# Fitting a nanobody to bacterial acylphosphatase

The surface this nanobody covers on bacterial acylphosphatase takes in a helix, the loop leading into it and the C-terminal tail, where exposed hydrophobic side chains lie among positively charged ones. Every structure and binding effect described here comes from computation, not measurement.

The target sequence is: MPSIKRIHLIIHGIVQGVNFRFSTRQKALSLGLKGWVRNKKDGSVEAVAEGSEEAISEFIKWCNIGPEMANVTKVQIKEVTASSMLGKFSIEF

The starting nanobody is: QVQLQESGGGLVQPGGSLTLSCAASGYTKGIYLMGWFRQAPGKENEGVAAIFTGDGYTTYADSVKGRFTISRDNAKDTVYLRMNSLKPEDTAIYYCASLQLLPDGKTEREYWGQGTQVTVSS

Folding the sequences together gives this model.
Amino acid sequence: MPSIKRIHLIIHGIVQGVNFRFSTRQKALSLGLKGWVRNKKDGSVEAVAEGSEEAISEFIKWCNIGPEMANVTKVQIKEVTASSMLGKFSIEF
Amino acid sequence: QVQLQESGGGLVQPGGSLTLSCAASGYTKGIYLMGWFRQAPGKENEGVAAIFTGDGYTTYADSVKGRFTISRDNAKDTVYLRMNSLKPEDTAIYYCASLQLLPDGKTEREYWGQGTQVTVSS
Repeated sequence: MPSIKRIHLIIHGIVQGVNFRFSTRQKALSLGLKGWVRNKKDGSVEAVAEGSEEAISEFIKWCNIGPEMANVTKVQIKEVTASSMLGKFSIEF
Repeated sequence: QVQLQESGGGLVQPGGSLTLSCAASGYTKGIYLMGWFRQAPGKENEGVAAIFTGDGYTTYADSVKGRFTISRDNAKDTVYLRMNSLKPEDTAIYYCASLQLLPDGKTEREYWGQGTQVTVSS
């Protein structure tokens, strides 16, 4: 089995309405990651990403910065064990 | 502003089929994702299906995979949800939603339709 990791992220700051979901998907696709991203009602952005350790590391680095108009103040990250399969990186409403 | 208009809902027997449509109007430039949600009485909203305008990638809830198909016409402003093998559990108000990236490449807007009722009963 290749070394596959799945992480759960909660991204805080000025992160909604600033192209975060679209930009996150574009970055994840460029890294070959599976998963999804969505806006939470509390104003944060939630994501799940799955892929190689290298791709996940790059994704985390990007999430700490975000797109130009975002102001990321905190990223909470957990490695998770998943019971369900993830598809091509998508946006959840 | 974008306006979303759903249509095609109705009453259908179990095992039957319906096709919902959602037409987007107004300033539709920059819409990059359109999709469907549903809300049954007493339940939370559930994402049903979505389609990305750029690469055409589609996603589906596990509960509808193999039965529902989302598609988008060549005009790029209308999406359809073809629902086959309908079950009573599919009874809900179905909402269309869209995500739009404004020309500045930085601002995102989210729009919702008014909903269309689908009822599956014998």

Residues are numbered sequentially along each chain, not by an antibody scheme. Each design is compared with the parent sequence, meaning the best one so far.

## CDR3 and the loop before the helix

What happens when G105Q and K106G are made together in CDR3? The pair is computed to be favorable and enters the parent sequence. Previously, both backbones hydrogen-bond to target N19, while K106 lies against target E68 and M69 and forms a salt bridge with E68. Now Q105 only grazes M69, and the backbones of binder G106, T107 and E108 bond to N19. Glycine's flexibility may let the loop settle there, though neither replacement is tested alone.

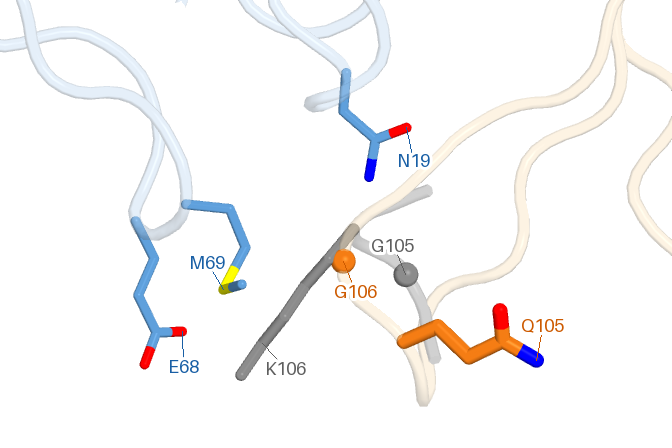
G105Q and K106G near target N19, E68 and M69, with old side chains in gray, new ones in orange and target residues in blue. The close-ups each come from a single predicted structure, whose polar contacts are dashed; the text goes by what most predictions agree on, which may be fewer bonds.

## Across the helix, loop and tail

How does D55F, a change from acidic to aromatic in CDR2, fare? It underperforms severely in silico. Binder D55 forms salt bridges with target R25 and K88, which phenylalanine cannot do. Lost charge pairing is a plausible cause, but the variant cannot be placed reliably on the target.

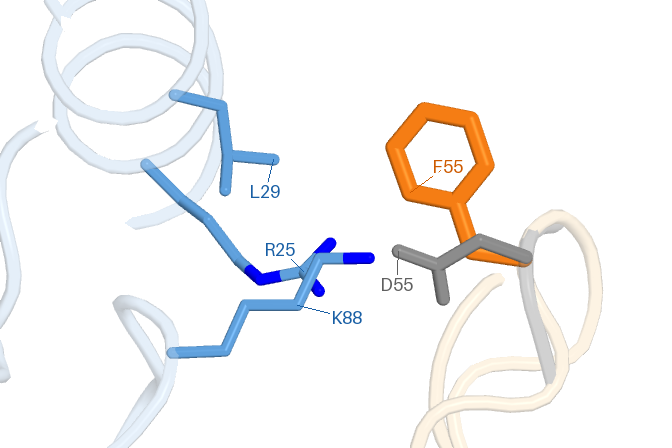
D55F laid onto the parent's pose, beside target R25, L29 and K88.

What does Y32P do in CDR1? It is computed to be unfavorable. The tyrosine rests against target F22 and I91, whereas proline reaches only F22. CDR3 also gives up contacts with target N19 and R21, suggesting an effect that spreads beyond CDR1.

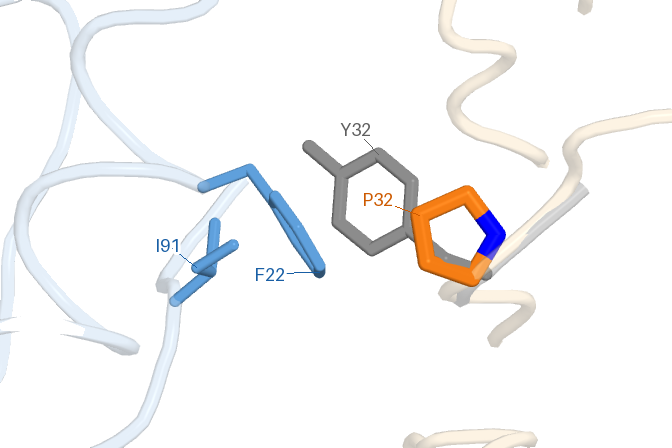
Y32P beside target F22 and I91.

And if G106W puts a large ring in CDR3? This design underperforms in silico. Tryptophan leans on target M69, but the backbone hydrogen bonds from binder positions 106 through 108 to target N19 disappear. Glycine probably permits a loop shape that tryptophan does not.

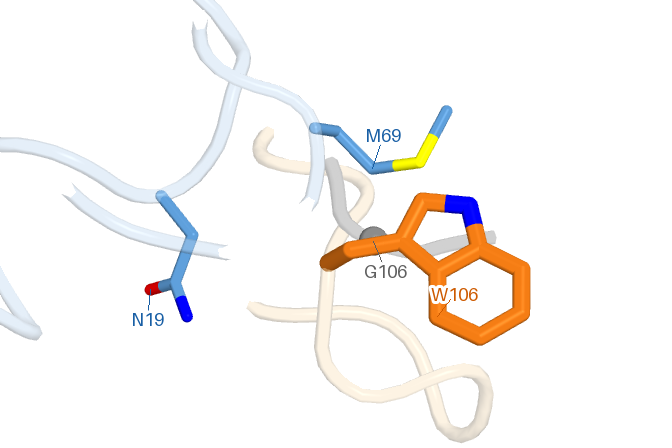
G106W with target N19 and M69.

What comes of combining F52Y and Y57I in CDR2? The combination is computed to be unfavorable. Binder position 52 stays against target R25 but trades its packing with S90 and I91 for a hydrogen bond to the I91 backbone. Binder I57 still touches target K88, without tyrosine's bond to its backbone, and binder D55 loses its K88 salt bridge. Either replacement could be responsible.

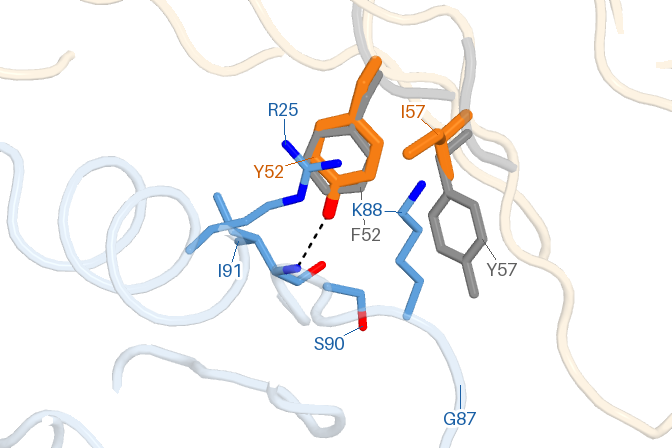
F52Y and Y57I among target R25, K88, S90 and I91.

How does a small polar residue, Y32S, serve CDR1? In silico, it underperforms the parent sequence. Like proline, serine keeps target F22 and loses I91, while binder L99 and L101 lose touch with target R21 and N19, respectively. A short side chain may give CDR3 too little support.

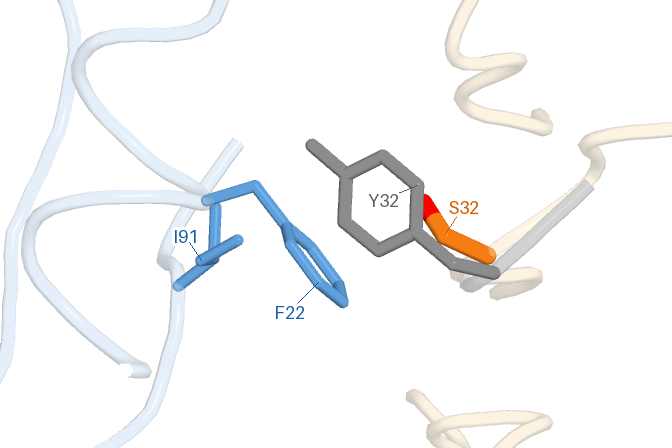
Y32S next to target F22 and I91.

What if E108D shortens an acidic side chain in CDR3? The design outperforms its parent in silico and is carried forward. Aspartate retains glutamate's salt bridge with target R21 and its contacts with N19, adding contact with G17 and hydrogen bonds to the V18 and N19 backbone. Although binder T107 loses its bond to N19, the shorter side chain seems to seat the carboxylate better against this loop.

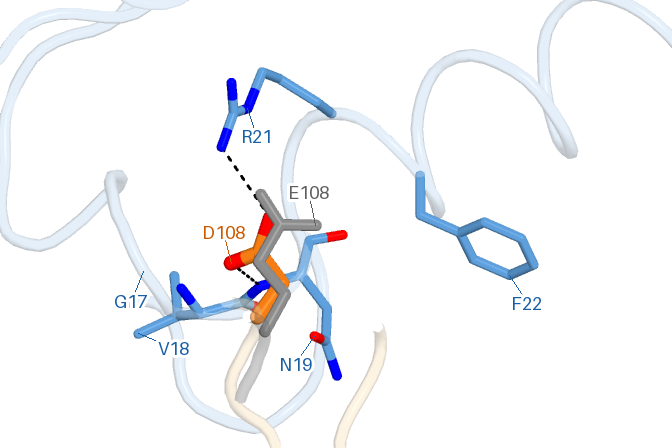
E108D with target G17, V18, N19 and R21.

How does CDR2 respond to the positive charge of Y57K? The replacement is computed to be highly unfavorable. Tyrosine lies along target K88 and hydrogen-bonds to its backbone; with lysine, no dependable binding geometry emerges. Repulsion from target K88 and R25 may compound the loss of the tyrosine.

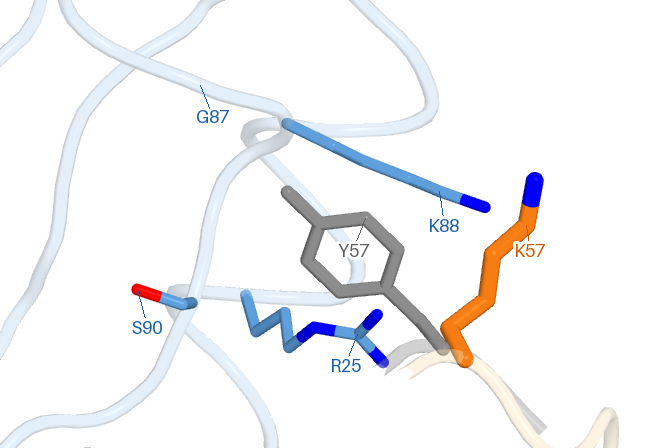
Y57K superimposed on the parent's pose, near target R25, G87, K88 and S90.

What about Y32F in CDR1 together with D55W in CDR2? The pair underperforms by a wide margin in silico. In the parent, Y32 touches target F22 and I91 and D55 pairs with target R25 and K88, but the new contacts are too uncertain to describe. The result echoes D55F, without showing what Y32F does alone.

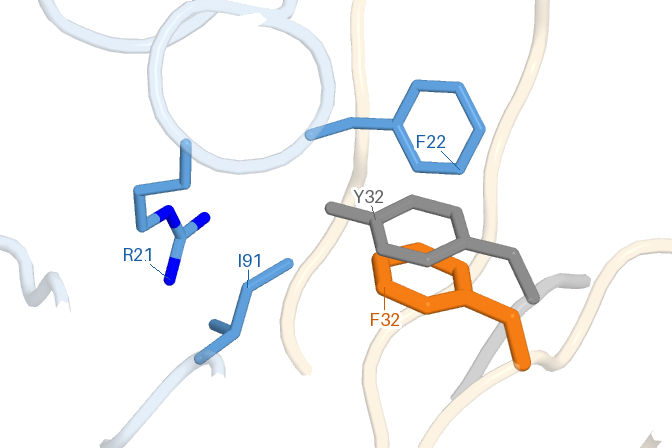
Y32F beside target R21, F22 and I91.

Does D108N, swapping the CDR3 aspartate for its neutral amide, make a difference? It is computed to be strongly unfavorable, and the complex cannot be modelled with confidence. Asparagine is similar in size but cannot form the salt bridge with target R21, and it accepts backbone hydrogen bonds less strongly. The negative charge therefore appears important.

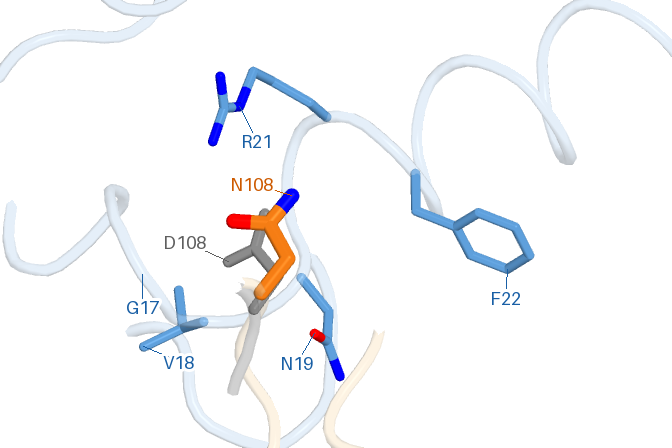
D108N laid onto the parent's pose, with target G17, V18, N19 and R21.

Where does Y32R, a long basic side chain in CDR1, leave the design? It is computed to be roughly neutral, so the parent sequence keeps tyrosine. Arginine touches target F22 but not I91; binder E110 gains packing with target R21, and the backbone of binder D108 loses its bond to target N19. Losing I91 thus seems insufficient to explain the proline and serine results, and side-chain length may matter more.

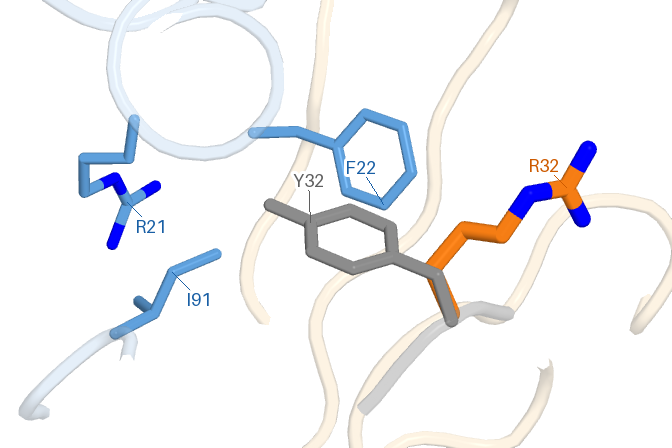
Y32R near target R21, F22 and I91.

What happens with arginine in CDR3 instead, as L101R? This design greatly underperforms in silico. Leucine sits against target N19 and F22, whereas arginine meets Q26 and the nanobody docks differently. A hydrophobic partner for F22 may help hold the original orientation.

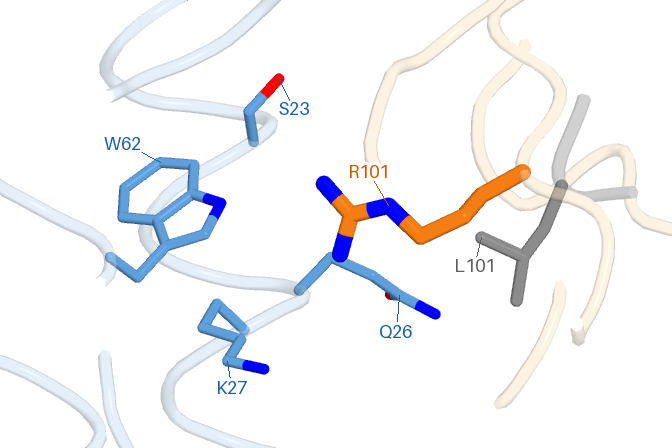
L101R with the parent laid onto the new pose, near target S23, Q26, K27 and W62.

## Around target R21 and the C-terminal tail

What is the effect of E110D, farther along CDR3? It is computed to be strongly favorable and joins the parent sequence. Aspartate keeps the salt bridge with target R21 and gives up glutamate's contact with F93. Elsewhere, binder Y32 gains hydrogen bonds to target R25 and Q26, and binder A50 meets F93. Binder D55, L99 and L101 lose contact with target R25, F93 and N19, respectively. The shorter link to R21 may shift the whole interface into a better fit.

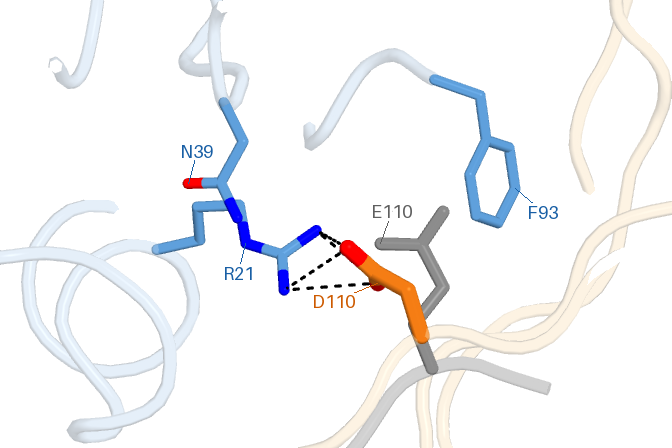
E110D with target R21, N39 and F93.

How do L33F in CDR1 and Y57F in CDR2 fare together? They underperform in silico. Binder L33 touches target I91 and F93, while F33 reaches only F93. Binder F57 stays against target K88 but lacks the hydroxyl that bonds to its backbone. Other contacts shift too, with binder L99 leaving target R21 and I91, and the cost cannot be assigned to either replacement.

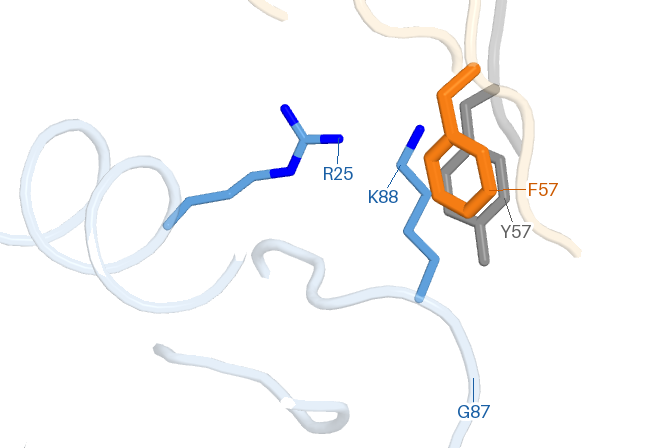
Y57F beside target R25, G87 and K88.

What follows from pairing Y32W in CDR1 with Q105E in CDR3? The design is computed to be highly unfavorable. Tryptophan preserves contact with target F22 and I91 but not tyrosine's hydrogen bonds to R25 and Q26. Binder position 105 only brushes target M69 either way, and binder D108 loses its bond to the target N19 backbone. The missing bonds may be the cause, though the added charge could contribute.

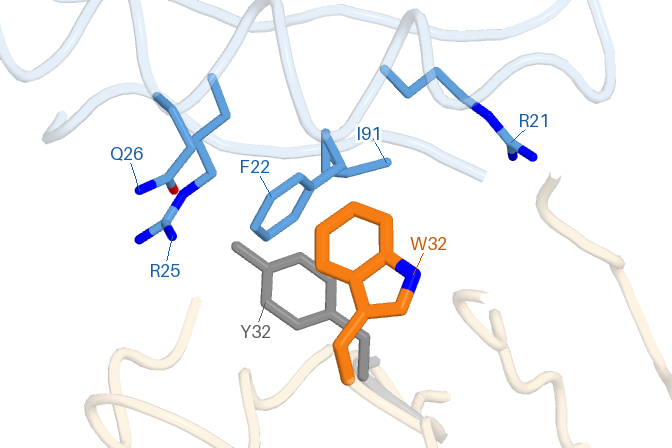
Y32W among target F22, R25, Q26 and I91.

What if L99D adds another acid to CDR3? It underperforms heavily in silico, yielding no trustworthy model of the complex. Leucine nestles against target R21 and I91. Despite the nearby positive charge, this spot probably needs a nonpolar side chain, since shielding a carboxylate from water is costly.

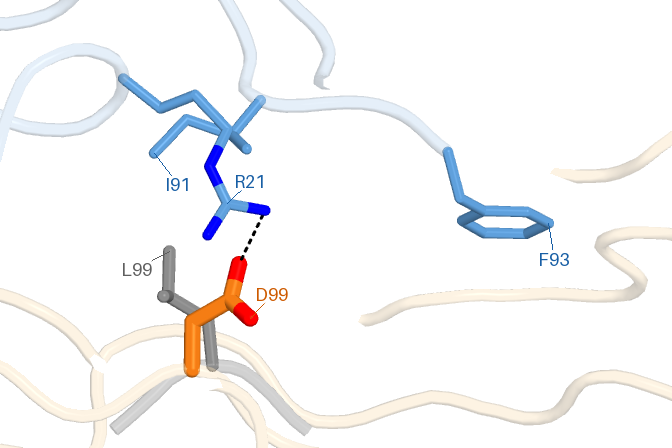
L99D near target R21, I91 and F93.

How does the base of CDR3 take A97W? The replacement is computed to be very unfavorable. Alanine touches only target F93, while tryptophan spans I91, E92 and F93. However, binder Y32 loses its bonds to target R25 and Q26, and binder L33 loses I91. The bulky ring appears to gain contacts by displacing more useful ones.

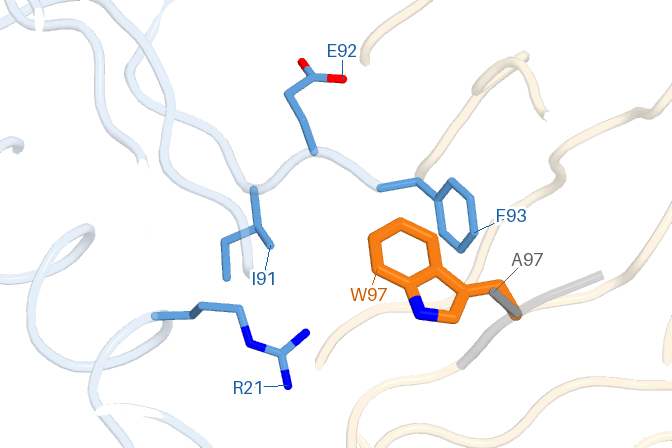
A97W with target R21, I91, E92 and F93.

And a negative charge in CDR2, through Y57D? In silico, it underperforms the parent sequence by far. Aspartate stays against target K88 and adds a salt bridge, but tyrosine's bond to the K88 backbone is gone, as is the bond from binder Y32 to target Q26. With both charges faring poorly here, tyrosine's ring and hydroxyl seem to matter more than charge.

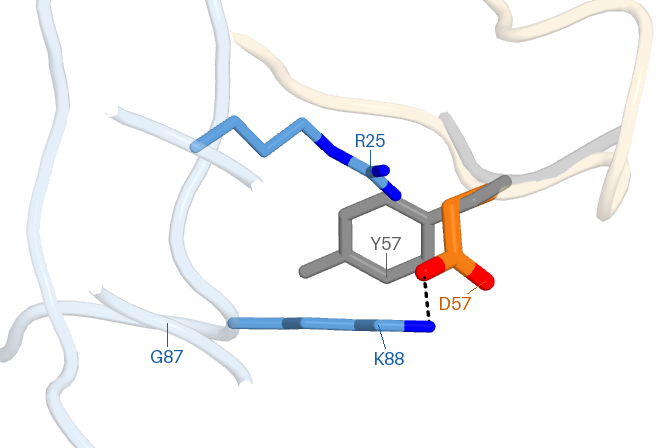
Y57D beside target R25, G87 and K88.

## The whole interface

The best design carries G105Q, K106G, E108D and E110D. It far outperforms the starting nanobody in silico, and its interface is predicted with confidence.

Its sequence is: QVQLQESGGGLVQPGGSLTLSCAASGYTKGIYLMGWFRQAPGKENEGVAAIFTGDGYTTYADSVKGRFTISRDNAKDTVYLRMNSLKPEDTAIYYCASLQLLPDQGTDRDYWGQGTQVTVSS

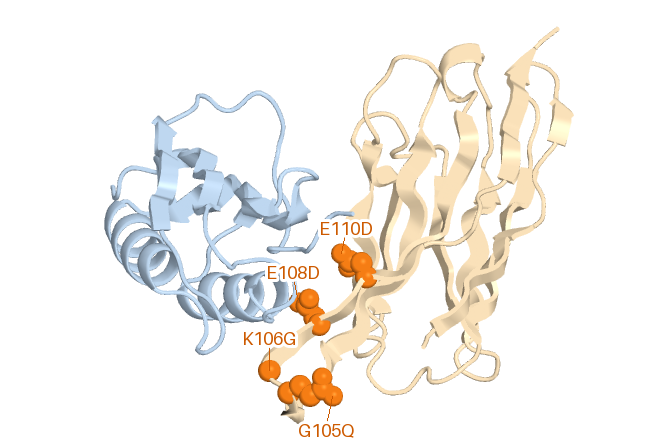
The final complex, with the target in pale blue, the binder in pale orange and side chains that differ from the start as orange spheres.

The predictions favor short acids at binder positions 108 and 110, both paired with target R21, with D108 also bonding to the target backbone at G17 and N19. Nearby, they prefer glycine to tryptophan at binder position 106. In CDR2, they favor an acid at 55 and tyrosine at 57 to hold target K88. Binder Y32 combines packing with hydrogen bonds to target R25 and Q26, although arginine does about as well before E110D is present.

Target F22, I91 and F93 are best covered, in these models, by nonpolar binder residues such as L33, F37, F52, L99 and L101, with a small alanine at 97. The predictions argue against charges at binder positions 57, 99 and 101, short side chains at 32, bulk at 97, and removing the acid at 55 or 108.